The target is a cytidyltransferase-like domain-containing protein from the Patescibacteria group.

Target sequence: MRFTTEKIKTPDELARIVRALQAEGLTIVHCHGVFDLVHLGHVNYFEEAKKRGDFVYVGVIADAYVRKGPGRPWFSEIQRLTWVAALESVDYVVLNEEEGPWSLMRTIRPNLYTKGEDHLPMLADPSHGIHEDIRVMESIGGRVIFTPSLLIHSSDLFRSLGLERDR

Starting nanobody, numbered sequentially along the chain: QVQLQESGGGLVQAGGSLRLSCAASGSIGPFAPSGWYRQAPGKQRELVAAILNGTDIVYANSVKGRFTISRDNAANTVYLQMNSLKPEDTAVYYCNVVTKDPGNVYEIYWGQGTQVTVSS

Predicted complex (target, then binder):
């Protein structure tokens, strides 16, 4: 069993771990977000990422960079790091101390960066940070992938968990 | 494992026209996001035009009214009609398509680029 504090890393610590894992031929996946209140959509996001690589780390946006308005985030960056670290599909967590994931990408150099498919429309906005995500990942020899998104409805949740309501 | 093949680039005088084509190696689906990008020397690659959900077309302000993106789903080909070309349009032009791989994730597939040079 891994305690959550064992999964929380600095960018430099994580970079060393990732380099060692990649030297063994392993694929490292970077997930990114605020994760103020983790829900099934976030769990799905991390599980889809874990299907595409050997290790998943999550960059959690620091309090100073959350753009959710007054009273947000509801949970501090330490609480959000710890909460995300508790998830089975998450191998490491790291604080993201800037507006986008770009410094972490350059420092850690993951193989893959994941976004949900719900972000595909952002490709049409020339000013959206997704274009920088793509450029930075390409510059380090990695790729951006878009994983299936989970739309949360109670009936769909029951079906995905194998709890059918027919009959 | 989609492969993209670009054609139609070249040298043209200012005021001229070119039509770029980007042929995909297989069906890319009628609603797969597709786009044209360009990179001039010393600059970052920038979006020129994109088709998102078949009818959602976006242009960069610098090309609006002069360039037209279109798509032939039967031919799995994306086009860029470039009219009233200016020296500032000189760049390597790349197409992309965002489509699902066998692992059921969307990935970005890029062409190798085609040079467009507009002389004054």
């Amino acid at each position: 069993m891994r305690f959550t504090t064992e999964k929380i890393k600095t960018p430099d610590e994580l970079a060393r771990i990732v380099r060692a894992l990649q030297a063994e031929g392993l694929t490292i996946v970077h997930c990114h977000g605020v994760f103020d209140l983790v829900h099934l959509g976030h769990v799905n996001y991390f599980e889809e990422a874990k299907k595409r690589g050997d290790f998943v780390y999550v960059g959690v946006i620091a309090d100073a960079y959350v753009r959710k308005g007054p009273g947000r985030p509801w949970f501090s960056e330490i609480q959000r790091l710890t909460w995300v670290a508790a998830l089975e599909s998450v191998d490491y967590v790291v604080l993201n101390e800037e507006e986008g994931p770009w410094s972490l990408m350059r420092t850690i150099r993951p193989n893959l960066y994941t976004k949900g498919e719900d972000h595909l429309p952002m490709l049409a906005d020339p000013s959206h940070g997704i274009h920088e995500d793509i450029r930075v990942m390409e510059s380090i020899g990695g790729r951006v992938i878009f994983t299936p998104s989970l739309l949360i409805h109670s009936s769909d949740l029951f079906r995905s968990l194998g709890l059918e309501r027919d009959r | 494992q989609v492969q993209l093949q670009e054609s139609g680039g070249g040298l043209v005088q200012a005021g001229g026209s070119l039509r770029l084509s980007c042929a995909a190696s297989g069906s890319i689906g009628p609603f797969a996001p597709s786009g044209w990008y360009r990179q001039a020397p010393g600059k970052q690659r920038e979006l020129v035009a994109a088709i998102l959900n078949g009818t959602d077309i976006v242009y960069a302000n610098s090309v609006k009214g002069r360039f037209t993106i279109s798509r032939d789903n039967a031919a799995n080909t994306v086009y860029l009609q470039m009219n009233s070309l200016k020296p500032e349009d000189t760049a390597v032009y790349y197409c992309n398509v965002v489509t699902k791989d066998p692992g059921n994730v969307y990935e970005i597939y890029w062409g190798q680029g085609t040079q467009v040079t507009v002389s004054s």

All structures and binding effects here are computed rather than measured, and they may be mistaken.

What would you expect from Glu107Tyr, which replaces a binder CDR3 glutamate that forms a salt bridge with target Arg143 and lies against Ile145? Expect roughly unchanged binding. Tyrosine packs against both of these strand residues, and binder Ile108 gains a backbone hydrogen bond to Arg143, perhaps offsetting the lost charge pair. The starting design remains the template, the best design so far.

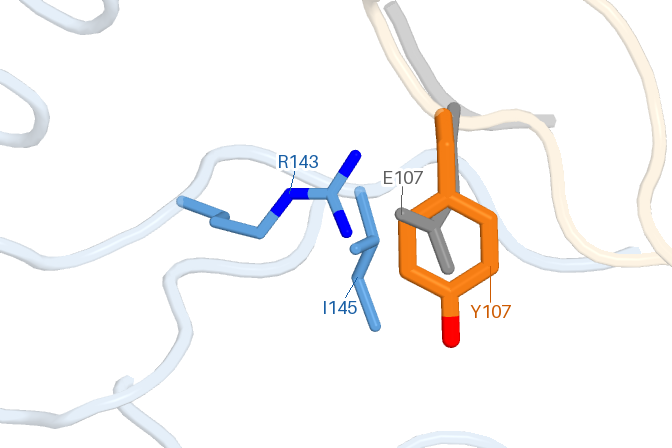
Glu107Tyr beside target Arg143 and Ile145, with the old side chain gray, the new one orange and target residues blue. Only one of the repeated predictions is pictured each time, with dashes for its possible hydrogen bonds; the text follows the consensus of the predictions, so the two can differ.

Does Gly103Thr + Glu107Tyr raise, lower or preserve binding, given that Gly103, also in CDR3, hydrogen-bonds to target Arg52 through its backbone? It raises predicted binding. Threonine keeps that bond and adds another to Arg52, while Tyr107 packs as before. Since Glu107Tyr alone made little difference, threonine probably supplies the gain, alone or together with the tyrosine. This variant becomes the template.

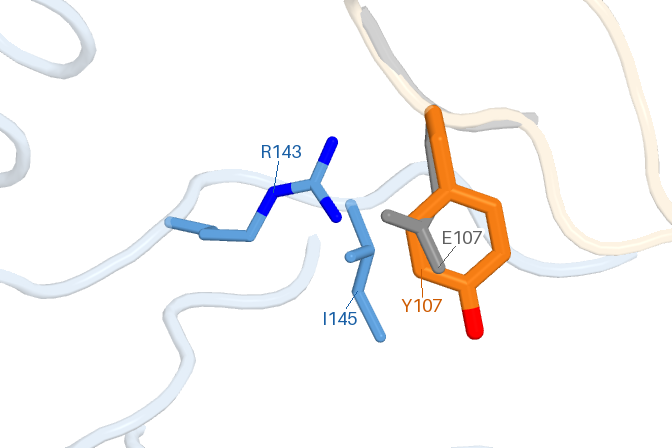
Glu107Tyr beside target Arg143 and Ile145.

Could Val105Ile boost binding, when this CDR3 valine rests against target Arg52 and Ile145? No, predicted binding falls, and the change is dropped. Isoleucine keeps both partners and also reaches target Thr147. The contacts do not explain the loss, though the extra bulk may fit poorly.

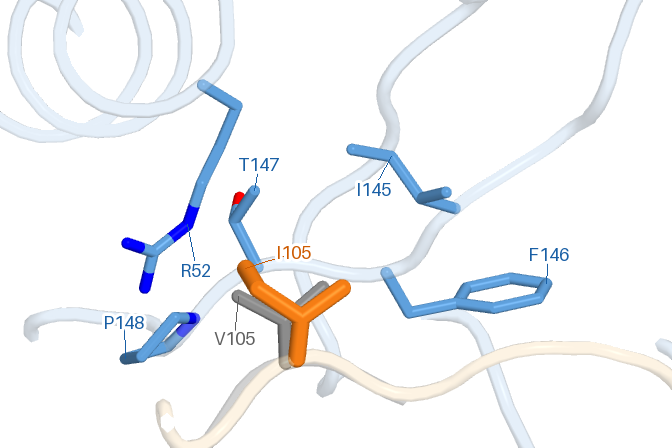
Val105Ile with target Arg52, Ile145, Phe146, Thr147 and Pro148.

What does Pro33Tyr do to affinity, replacing a CDR1 proline that has no lasting contact with the target? It raises the modelled affinity. Tyrosine packs against target Leu123 and hydrogen-bonds to its backbone, although binder Arg45 loses a backbone bond to target Arg135. The larger side chain apparently reaches a helix that proline leaves unused. Tyr33 joins the template.

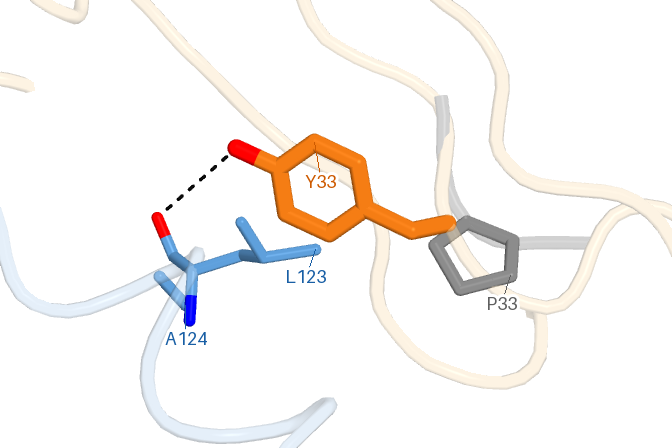
Pro33Tyr beside target Leu123 and Ala124.

Does Tyr107His make a weaker binder, given that the template's tyrosine hydrogen-bonds to target Arg52 and covers Arg143 and Ile145? Not weaker, just about equivalent in the prediction. Histidine exchanges those contacts for a hydrogen bond to Arg143, and binder Thr103 loses its extra bond to Arg52. Position 107 seems to accept either packing or polar interactions. The template keeps tyrosine.

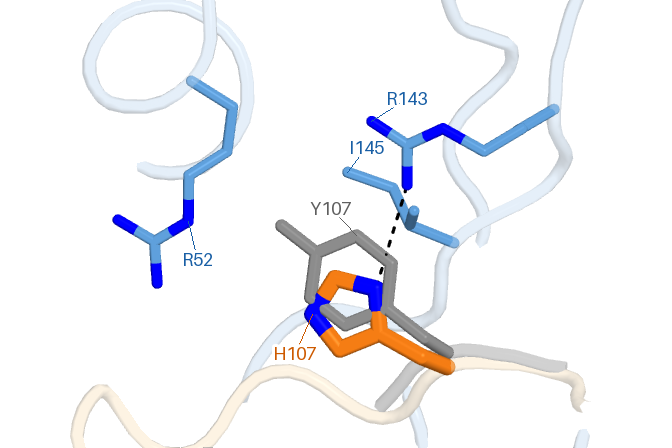
Tyr107His with target Arg52, Arg143 and Ile145.

What would you expect from Asn104Tyr, at a CDR3 position that only grazes target Phe146 and Pro148? Expect much the same binding. The ring makes equally faint contact, which suggests that this side chain sits at the edge of the interface. Asn104 stays.

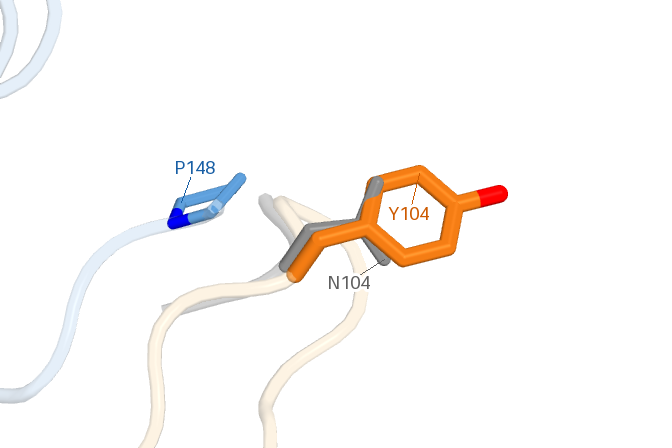
Asn104Tyr near target Pro148.

Does Leu52Phe + Asn104Ser raise, lower or preserve binding, when the binder's CDR2 Leu52 leans on target Pro121 and Asn104 is peripheral? It preserves predicted binding. Phenylalanine packs against target Ala124 instead, and serine merely brushes Phe146 and Pro148. One hydrophobic contact plausibly substitutes for another, though the two changes are not tested separately. Neither is kept.

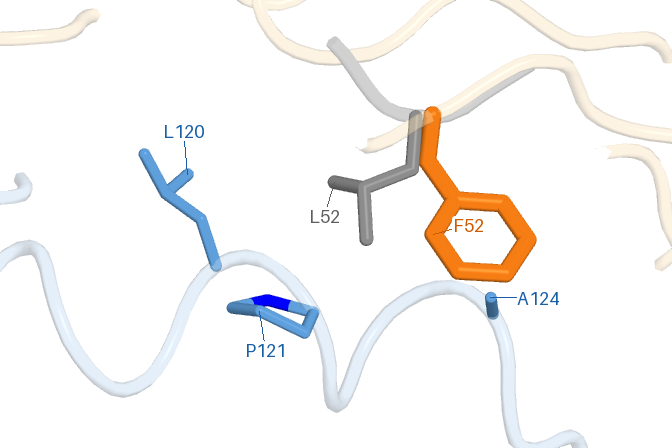
Leu52Phe with target Leu120, Pro121 and Ala124.

Could Tyr106Val boost binding, where the CDR3 tyrosine lies against target Glu117, Leu120 and Phe146 and shares a backbone hydrogen bond with Phe146? No, predicted binding drops sharply. The binder can no longer be placed reliably on the target, so new contacts cannot be assigned. Valine is probably too small to fill the space the ring occupies. Tyr106 stays.

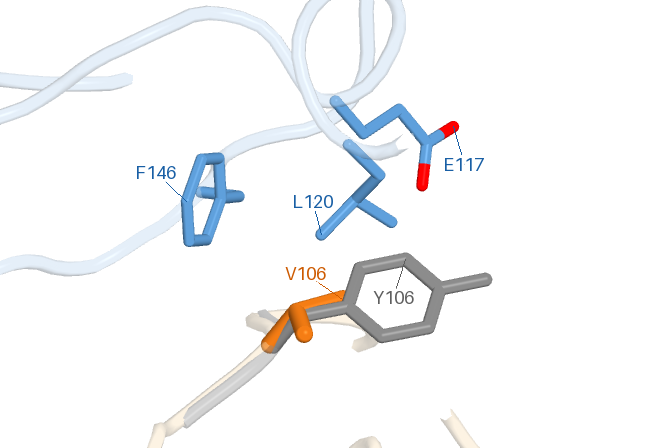
Tyr106Val with target Glu117, Leu120 and Phe146.

What does Tyr106Trp do to affinity, replacing that same ring between target Glu117, Leu120 and Phe146? Nothing meaningful; computed affinity holds steady. Tryptophan retains the packing on Leu120 and Phe146 and the backbone pairing, and it hydrogen-bonds to Glu117. Taken with the valine result, this suggests that the site needs a large aromatic side chain. The template is unchanged.

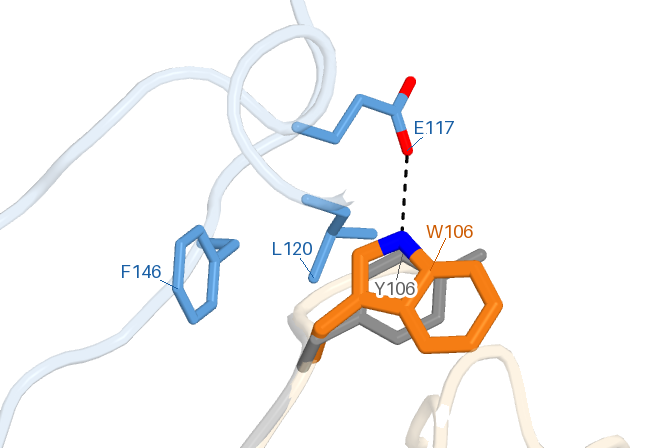
Tyr106Trp with target Glu117, Leu120 and Phe146.

Does Tyr33Lys + Ser34Ala make a weaker binder, given that in CDR1 Tyr33 packs against and hydrogen-bonds to target Leu123, while Ser34 has no stable partner on the target? Yes, it is predicted to be weaker. Lysine still touches Leu123 but lacks the hydrogen bond, alanine makes no steady contact, and binder Leu52 shifts from target Pro121 to Leu123. Losing the tyrosine is a plausible cause, but alanine could contribute. Both changes are discarded.

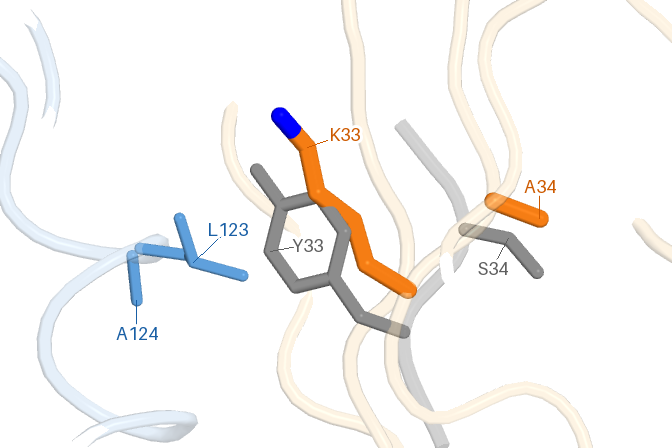
Tyr33Lys + Ser34Ala near target Leu123 and Ala124.

What would you expect from Leu52Ile, which alters the shape of the binder side chain resting on target Pro121? Expect weaker binding. Isoleucine contacts target Leu123 and Ala124 instead, and binder Tyr33 loses its bond to the Leu123 backbone. The phenylalanine variant also leaves Pro121 without a penalty, so disturbing Tyr33 is the likelier explanation. Leucine stays.

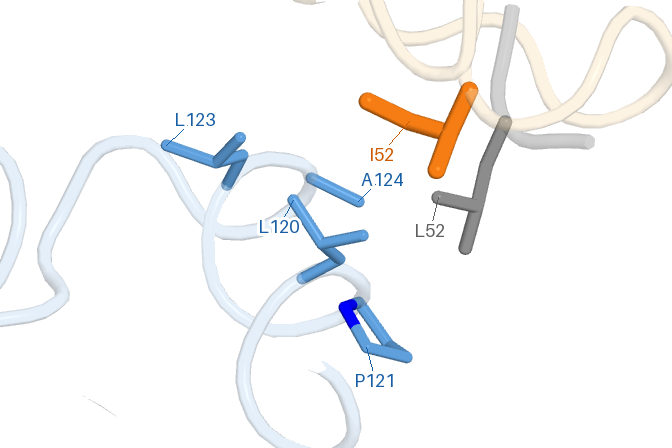
Leu52Ile with target Leu120, Pro121, Leu123 and Ala124.

Does Val105Thr raise, lower or preserve binding, when it puts a hydroxyl where valine meets target Arg52 and Ile145? It preserves modelled binding. Threonine still packs against Ile145 and now hydrogen-bonds to Arg52, while binder Thr103 gives up its extra bond to that arginine. With threonine tolerated and isoleucine not, size may matter more here than polarity. The template keeps valine.

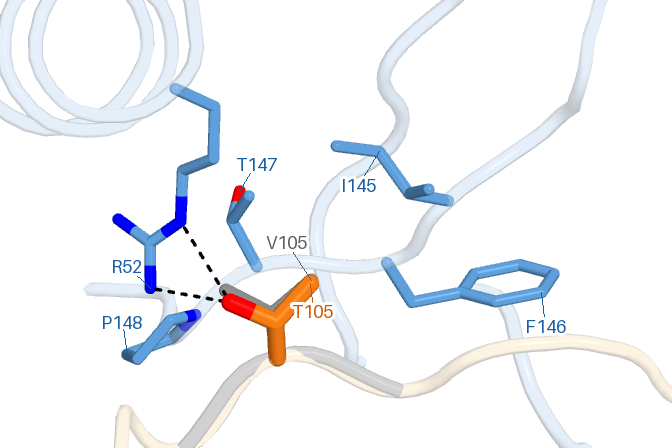
Val105Thr with target Arg52, Ile145, Phe146, Thr147 and Pro148.

Could Asp101Asn boost binding, given that this CDR3 aspartate forms a salt bridge with target Arg52? No, it is predicted to reduce binding. Asparagine holds no steady contact, and binder Thr103 again loses its extra bond to Arg52. That bond also disappears in variants that hold level, so the missing negative charge is the more probable cause. Asp101 stays.

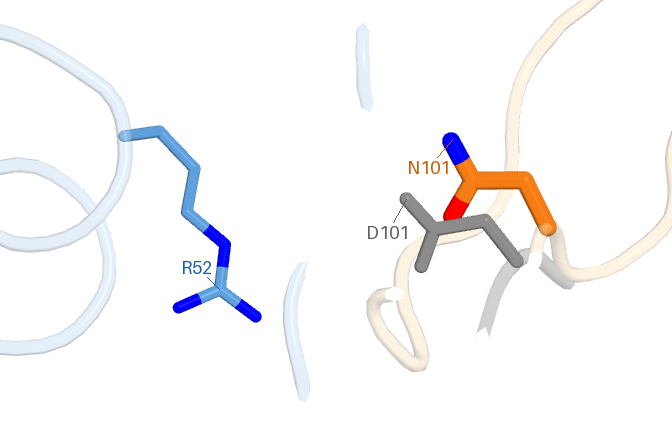
Asp101Asn near target Arg52.

What does Leu52Lys + Val98Arg do to affinity, when binder Leu52 touches target Pro121 and CDR3 Val98 lightly contacts target Leu120, Leu123 and Phe146? It greatly lowers predicted affinity, and no trustworthy bound arrangement emerges. Both changes bring long, positively charged side chains to a hydrophobic surface, where burying charge is probably costly. Either or both could be responsible, and neither is kept.

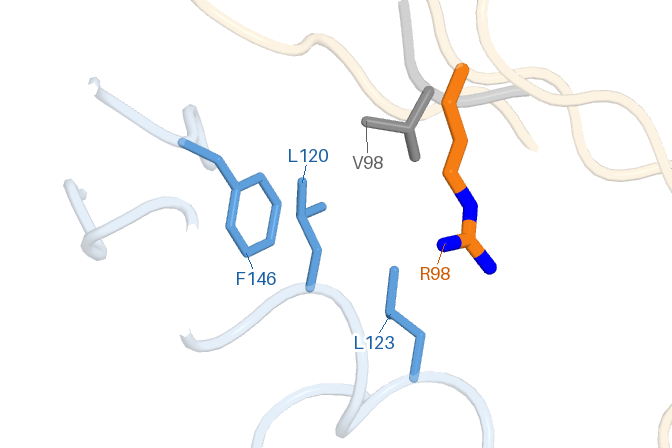
Val98Arg with target Leu120, Leu123 and Phe146.

Does Val58Ser make a weaker binder, replacing a CDR2 valine that just skims target Ala124? Not weaker; it is predicted to be stronger. Serine hydrogen-bonds to the Ala124 backbone. Meanwhile, in the binder's framework, Arg45 regains its backbone bond to target Arg135 and Leu47 gains contact with target His131. A small hydroxyl group seems to suit this exposed backbone better than valine does. The variant becomes the template.

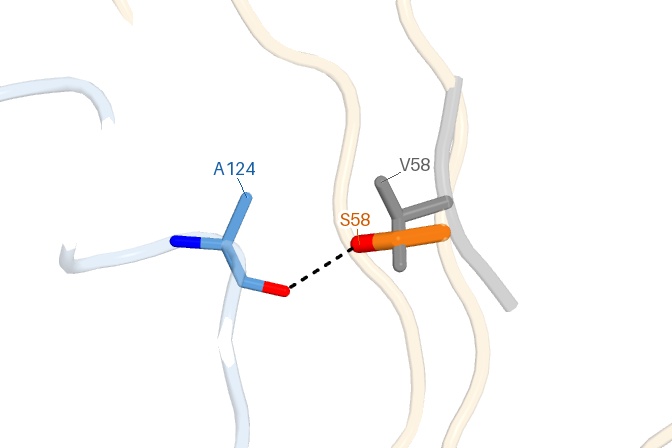
Val58Ser beside target Ala124.

The best design overall carries Pro33Tyr + Val58Ser + Gly103Thr + Glu107Tyr. It is predicted to bind far better than the starting nanobody, with a confidently modelled interface.

Final sequence: QVQLQESGGGLVQAGGSLRLSCAASGSIGPFAYSGWYRQAPGKQRELVAAILNGTDISYANSVKGRFTISRDNAANTVYLQMNSLKPEDTAVYYCNVVTKDPTNVYYIYWGQGTQVTVSS

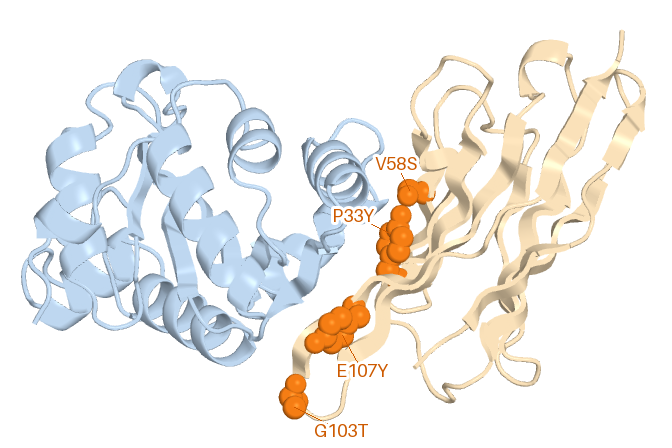
The final complex, with the target pale blue, the binder pale orange and side chains that differ from the start as orange spheres.

The predictions favor a binder with a large aromatic residue at 106, tyrosine or tryptophan, covering target Leu120 and Phe146 while its backbone pairs with Phe146. Target Arg52 appears to want a negative charge at binder position 101, with threonine at 103 and a compact valine or threonine at 105. Around target Leu123 and Ala124, the favored side chains are those that hydrogen-bond to the backbone, tyrosine at 33 and serine at 58, with leucine or possibly phenylalanine at binder position 52. Binder positions 104 and 107 are more permissive.

The rest of the modelled interface is not varied. Binder Tyr37 and Leu47 pack against target His131, Gln44 and Arg45 meet target Arg135, Arg45 and Trp110 engage target Glu138, and Ile108 rests on target Ile134 and Phe146.

Within the binder, the predictions argue against shrinking 106 to valine, neutralizing 101, placing isoleucine at 52 or 105, combining lysine at 33 with alanine at 34, and adding positive charges at 52 and 98 together.